The target is the bacterial ribosomal silencing factor RsfS.

Target sequence: MAVTPFELARIAAVAADDKKAKDILVLDLSDQTDVCDYFVICTGDNARMADSIVDEIREKIRKNTGLSPLSTEGREGLKWILVDYGSVVVHVFQPEVRDYYRLERLWEDAPRVDVGLEA

Starting nanobody, numbered sequentially along the chain: QVQLQESGGGLVQPGGSLRLSCAASGFILGNALMSWVRQAPGEGREWVSFIIIGGGRTYYADSVKGRFTIARDNVKNTLYLLMDSLKSDDTAVYYCAKSKHPFSPPFVEYWGQGTQVTVSS

All structures and outcomes described here are computed predictions rather than measurements, and real binding may differ.

The first mutant combines R57W, K100H and P106S, and scores far below the starting design. In the original binder, R57 in CDR2 hydrogen-bonds to target Q32 and the L106 backbone and rests against W107. In CDR3, K100 forms a salt bridge with target E73, and P106 lies against target W80 and Y101. The mutant cannot be placed reliably, so the loss of these interactions is only a plausible cause. The starting design remains the incumbent, the best design so far.

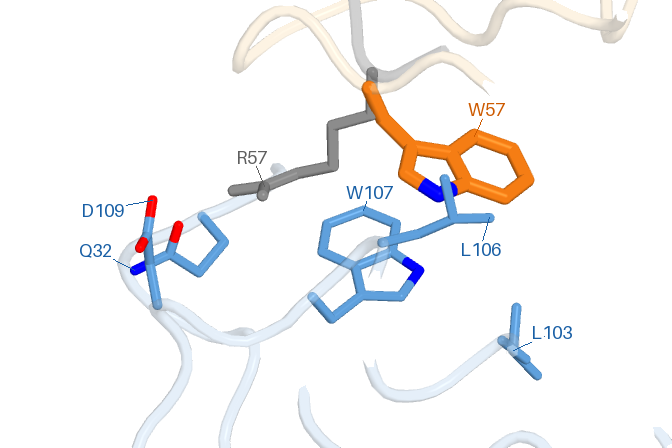
R57W overlaid on the incumbent's pose, with the old side chain in gray, the new one in orange, and target residues including Q32, L106 and W107 in blue. The close-ups each come from a single predicted structure, whose polar contacts are dashed; some don't hold up in repeat predictions, and the text doesn't count them.

The predicted effect of G30E, I53W and G54S is negative. Binder position 30, in CDR1, makes no lasting contact with either side chain. In CDR2, W53 meets target V35 as isoleucine does, and S54 turns a marginal contact with target T33 into a hydrogen bond. These contacts do not explain the decline.

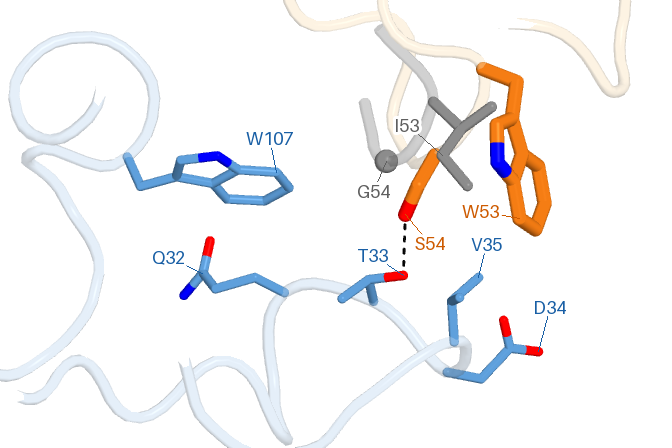
I53W and G54S beside target Q32, T33 and V35.

A mutant with I53A, S104A and F107H is expected to be a weaker binder than the incumbent. A53 no longer reaches target V35, and A104 only grazes target W80 and L82. Where F107 covers target E73, G74 and W80, histidine just brushes E73 and L78. Packing thins at all three sites, which probably accounts for the result.

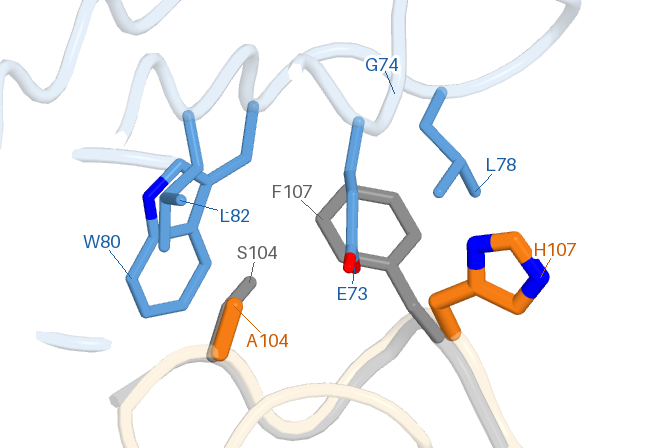
F107H and S104A near target E73, G74, L78 and W80.

Together, I52L, R57F and F103L are predicted to be very harmful, and the model finds no dependable binding geometry. The incumbent's I52 is peripheral, but F103 in CDR3 occupies a hydrophobic patch formed by target V35, C36, F39, V89 and W107. Leucine may fill that patch less well, and phenylalanine at binder position 57 cannot make arginine's side-chain hydrogen bonds.

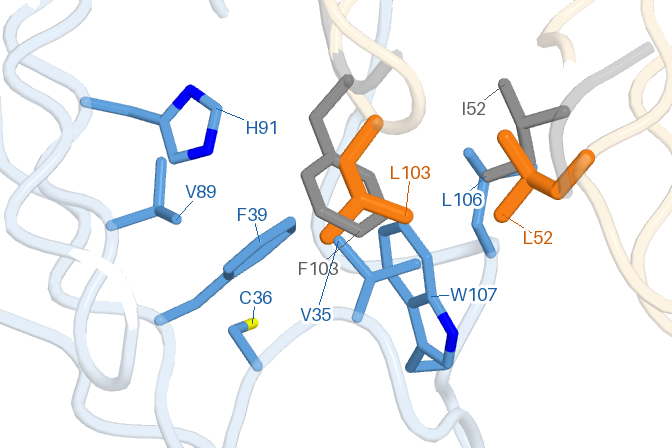
F103L and I52L with target V35, F39, V89 and W107.

With H101N, F103W and F107H, the nanobody is more likely to bind, by the model, and this mutant becomes the incumbent. W103 keeps phenylalanine's contacts and extends to target L82, suggesting that the larger ring fills the patch more completely. N101 exchanges histidine's contacts with target L82 and D84 for a hydrogen bond to E73. In this setting, H107 hydrogen-bonds to target E73 and the W80 backbone. Binder I52 and R57 also settle against target L106. The gain cannot be assigned to any one mutation.

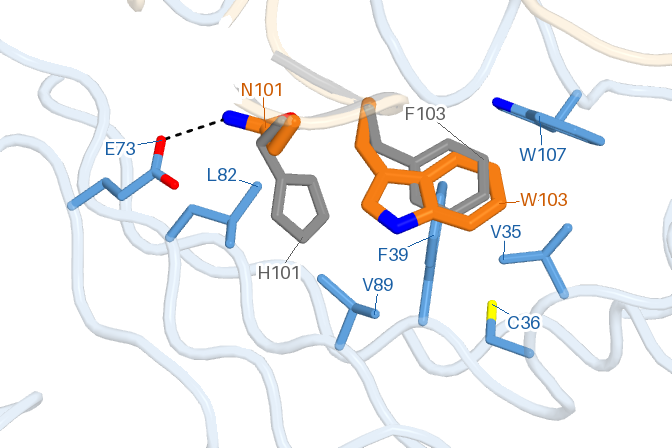
F103W and H101N among target V35, F39, E73, L82 and W107.

The combination of I52T, R57L and S104A scores far below this new incumbent and yields no trustworthy complex. Before mutation, binder I52 contacts target L106 and W107, and S104 contacts target W80. Binder R57 supplies hydrogen bonds and now a salt bridge to target D109. Leucine can replace neither, making it a reasonable suspect.

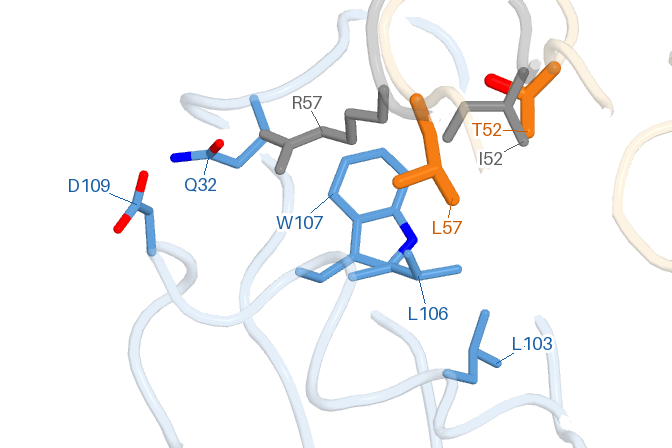
R57L and I52T near target Q32, L106, W107 and D109.

F50I, N101Q and P105E have a strongly negative predicted effect, with the binder's position left uncertain. They remove the F50 ring from target Y101 and L106, lengthen the side chain that bonds to target E73, and put a charge where P105 meets target W80. Glutamate would be expected to suit that aromatic surface poorly, though its share of the loss is unknown.

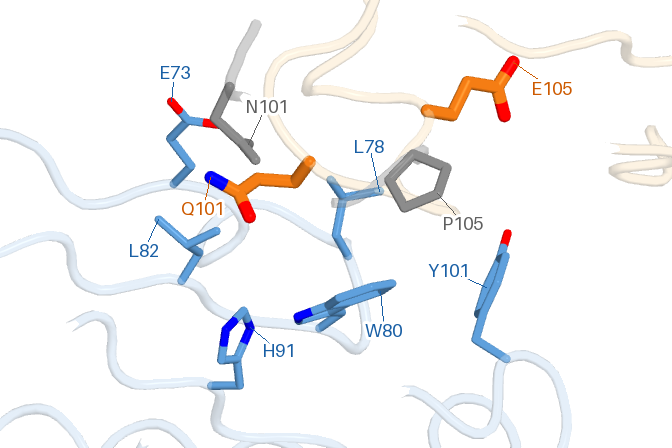
N101Q and P105E overlaid on the incumbent's pose, near target E73, W80 and Y101.

The mutant carrying F50A, I53L and T58F is expected to be a much weaker binder. L53 gains closer contact with target V35, while F58, like threonine, hardly reaches target L106. A50 loses target Y101 and L106, and its CDR2 neighbours loosen too: I52 gives up its packing against target L106, and Y59 its packing and hydrogen bond with target Y100. This suggests that the F50 ring helps seat the surrounding part of the binder.

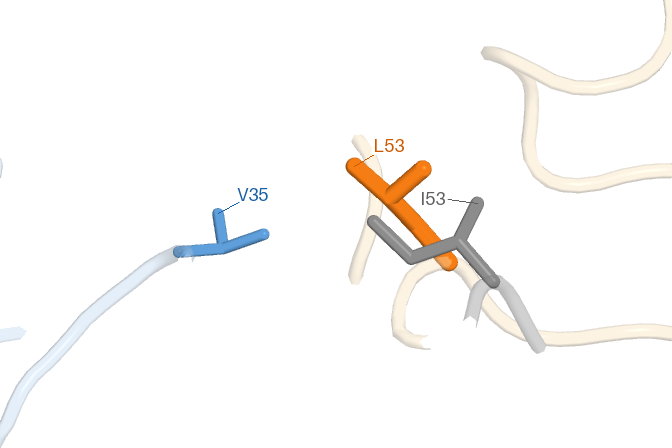
I53L beside target V35.

Introducing Y59K, K100S and S104W makes binding far less likely, by the model. In the incumbent, Y59 lies against target Y100 and Y101 and bonds to the Y100 backbone, K100 contacts target E73, and the small S104 sits against target W80. No reliable pose emerges, but lost aromatic packing at binder position 59 and crowding at 104 are both possible causes.

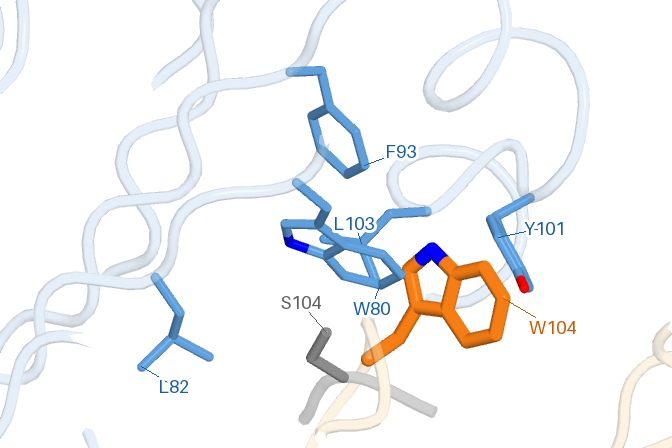
S104W overlaid on the incumbent's pose, near target W80, L82 and Y101.

The set I52T, P102L and S104A is predicted to be helpful and is carried forward. T52 has less contact with target L106 and W107 than isoleucine, L102 just reaches target V35 where proline makes no stable contact, and A104 stays against target W80. Elsewhere, binder N101 gains target L82, while R57 loses its bond to target Q32 and H107 its contact with target G74. These mixed changes offer no clear reason for the gain. However, I52T and S104A also accompany R57L in an earlier mutant, so their acceptance here points to R57L as the main liability there.

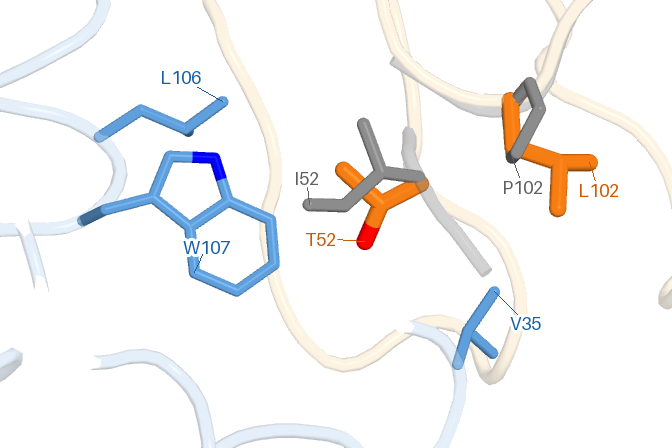
I52T and P102L with target V35, L106 and W107.

N101M, A104W and P106V together score far below the incumbent, and their new contacts cannot be established. Methionine lacks the amide with which N101 bonds to target E73, and tryptophan adds considerable bulk beside target W80. Valine replaces a proline that touches target W80 and Y101 and may also hold CDR3 in shape.

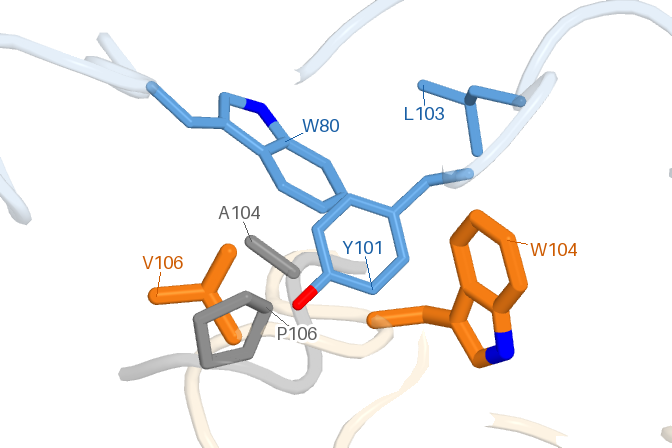
P106V and A104W near target W80, Y101 and L103.

For T58S, Y59N and A104Y, the predicted effect is negative. Binder position 58 stays marginal. Y104 spreads over target E73, W80 and L82 and bonds to the W80 backbone, but N59 trades tyrosine's packing and its bond to target Y100 for a bond to the Y101 backbone. Binder W47 and N101 also lose their hydrogen bonds to target Y100 and E73, respectively, although other contacts form. The additions apparently do not make up for what is displaced.

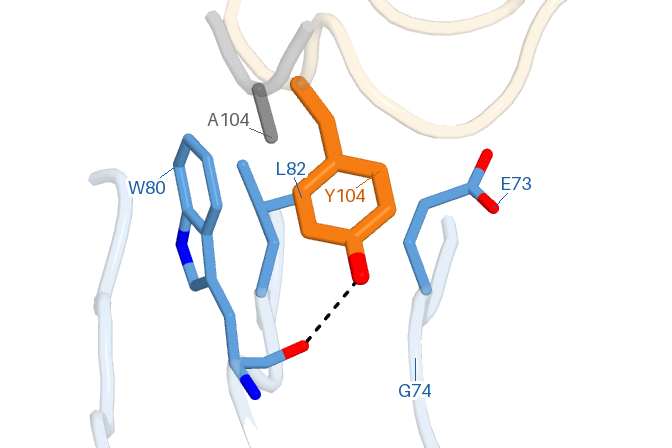
A104Y among target E73, G74, W80 and L82.

The double mutant G55P and H107F is expected to be a stronger binder, and it becomes the incumbent. Restoring phenylalanine gives up histidine's hydrogen bonds in favor of packing against target E73, G74 and W80, and binder N101 also loses its bond to E73. Those polar contacts therefore seem dispensable. Binder position 55 has no persistent target contact before or after. Proline might stiffen CDR2, but the effects of the two mutations cannot be separated.

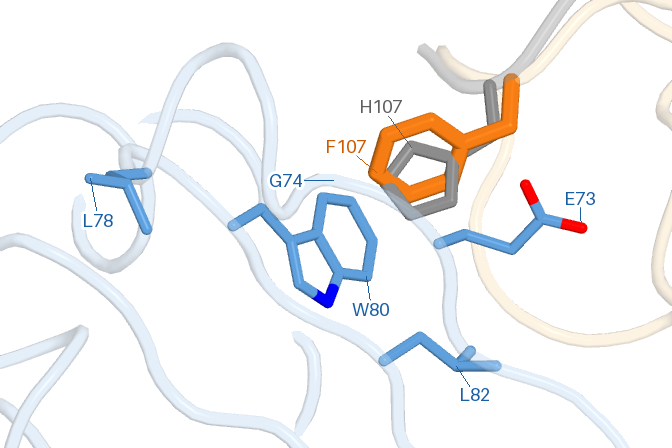
H107F beside target E73, G74 and W80.

R57F, P105W and F107Y are predicted to be very harmful in combination, leaving no well-defined complex. Phenylalanine cannot reproduce R57's salt bridge to target D109 or its bond to the L106 backbone. The other two mutations enlarge side chains already resting on target W80, and may crowd it.

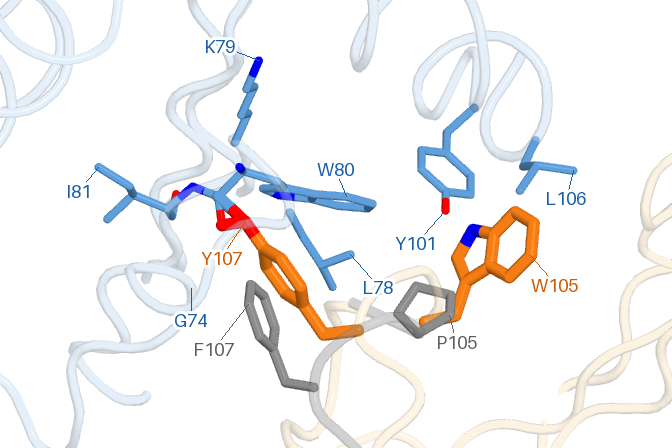
F107Y and P105W near target G74, L78, W80 and Y101.

A nanobody with W103G, A104W and F107G is much less likely to bind, by the model. The glycines strip away the rings that cover the target's hydrophobic patch and its E73, G74 and W80 surface. The resulting pose is uncertain, but a tryptophan in place of A104, next to target W80, evidently fails to compensate.

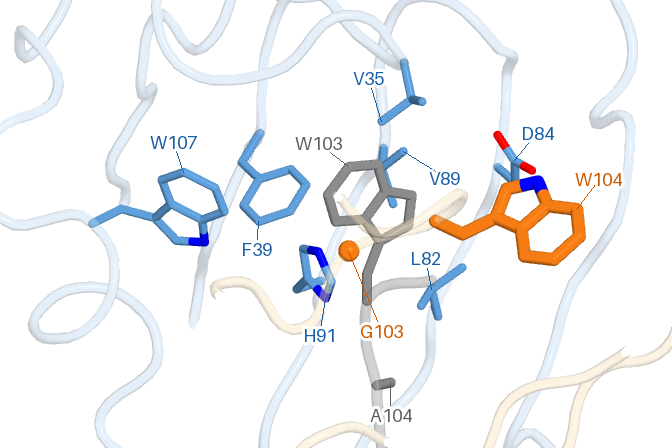
W103G and A104W with target V35, F39, L82, V89 and W107.

The predicted effect of R57Y, A104W and P106M is strongly negative, and again the binder cannot be positioned with confidence. Tyrosine can hydrogen-bond, but lacks the charge with which R57 pairs with target D109. Binder A104 and P106 are compact residues against target W80, and their larger replacements may not fit there.

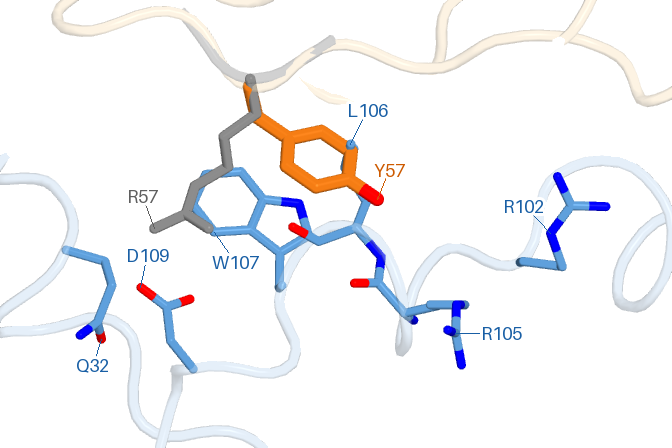
R57Y overlaid on the incumbent's pose, near target Q32, L106, W107 and D109.

Pairing T52P with W103V gives a mutant that scores far below the incumbent and has no dependable pose. Binder T52 only skims target L106 and W107, though proline could distort the CDR2 backbone. Valine is probably too short to span the patch that W103 fills, from target V35 and F39 to L82 and V89.

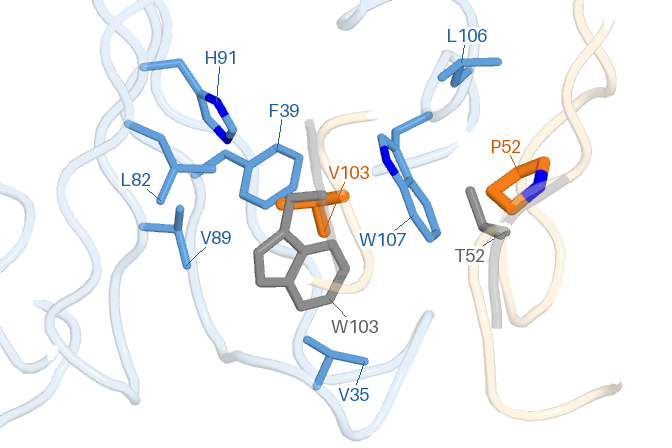
W103V and T52P among target V35, F39, L82, V89 and W107.

The best design overall is thus the incumbent produced by G55P and H107F. It differs from the start by I52T, G55P, H101N, P102L, F103W and S104A, scores far above it, and has a confidently predicted interface.

Final sequence: QVQLQESGGGLVQPGGSLRLSCAASGFILGNALMSWVRQAPGEGREWVSFITIGPGRTYYADSVKGRFTIARDNVKNTLYLLMDSLKSDDTAVYYCAKSKNLWAPPFVEYWGQGTQVTVSS

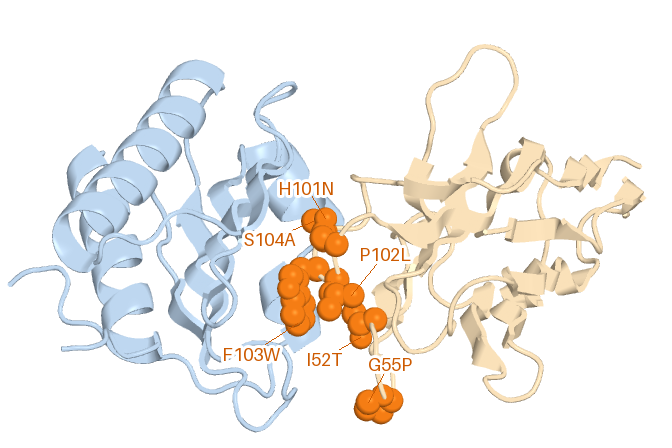
The final complex, with the target in pale blue, the binder in pale orange, and side chains that differ from the start as orange spheres.

Against RsfS, the predictions favor a large aromatic residue at binder position 103, with tryptophan covering target V35, C36, F39, L82, V89 and W107. They favor compact residues immediately after it, with A104, P105 and P106 lying against target W80, followed by a ring at 107 over target E73, G74 and W80. In CDR2, they favor aromatic F50 and Y59 against the helical target residues Y100, Y101 and L106, and arginine at 57, which combines packing, a hydrogen bond to the target backbone and a salt bridge to D109. Framework W47 and D62 contribute a backbone hydrogen bond with target Y100 and a salt bridge with target R102, respectively, although neither is tested by mutation.

Because every mutant carries several mutations, the warnings rest on recurring patterns. The predictions disfavor hydrophobic or aromatic replacements for binder R57, smaller nonaromatic residues at 103, bulky rings at 104, loss of the prolines at 105 and 106, and loss of the rings at 50 and 59. They leave more room for change at the margins, such as binder positions 52, 55 and 102, provided the central packing is preserved.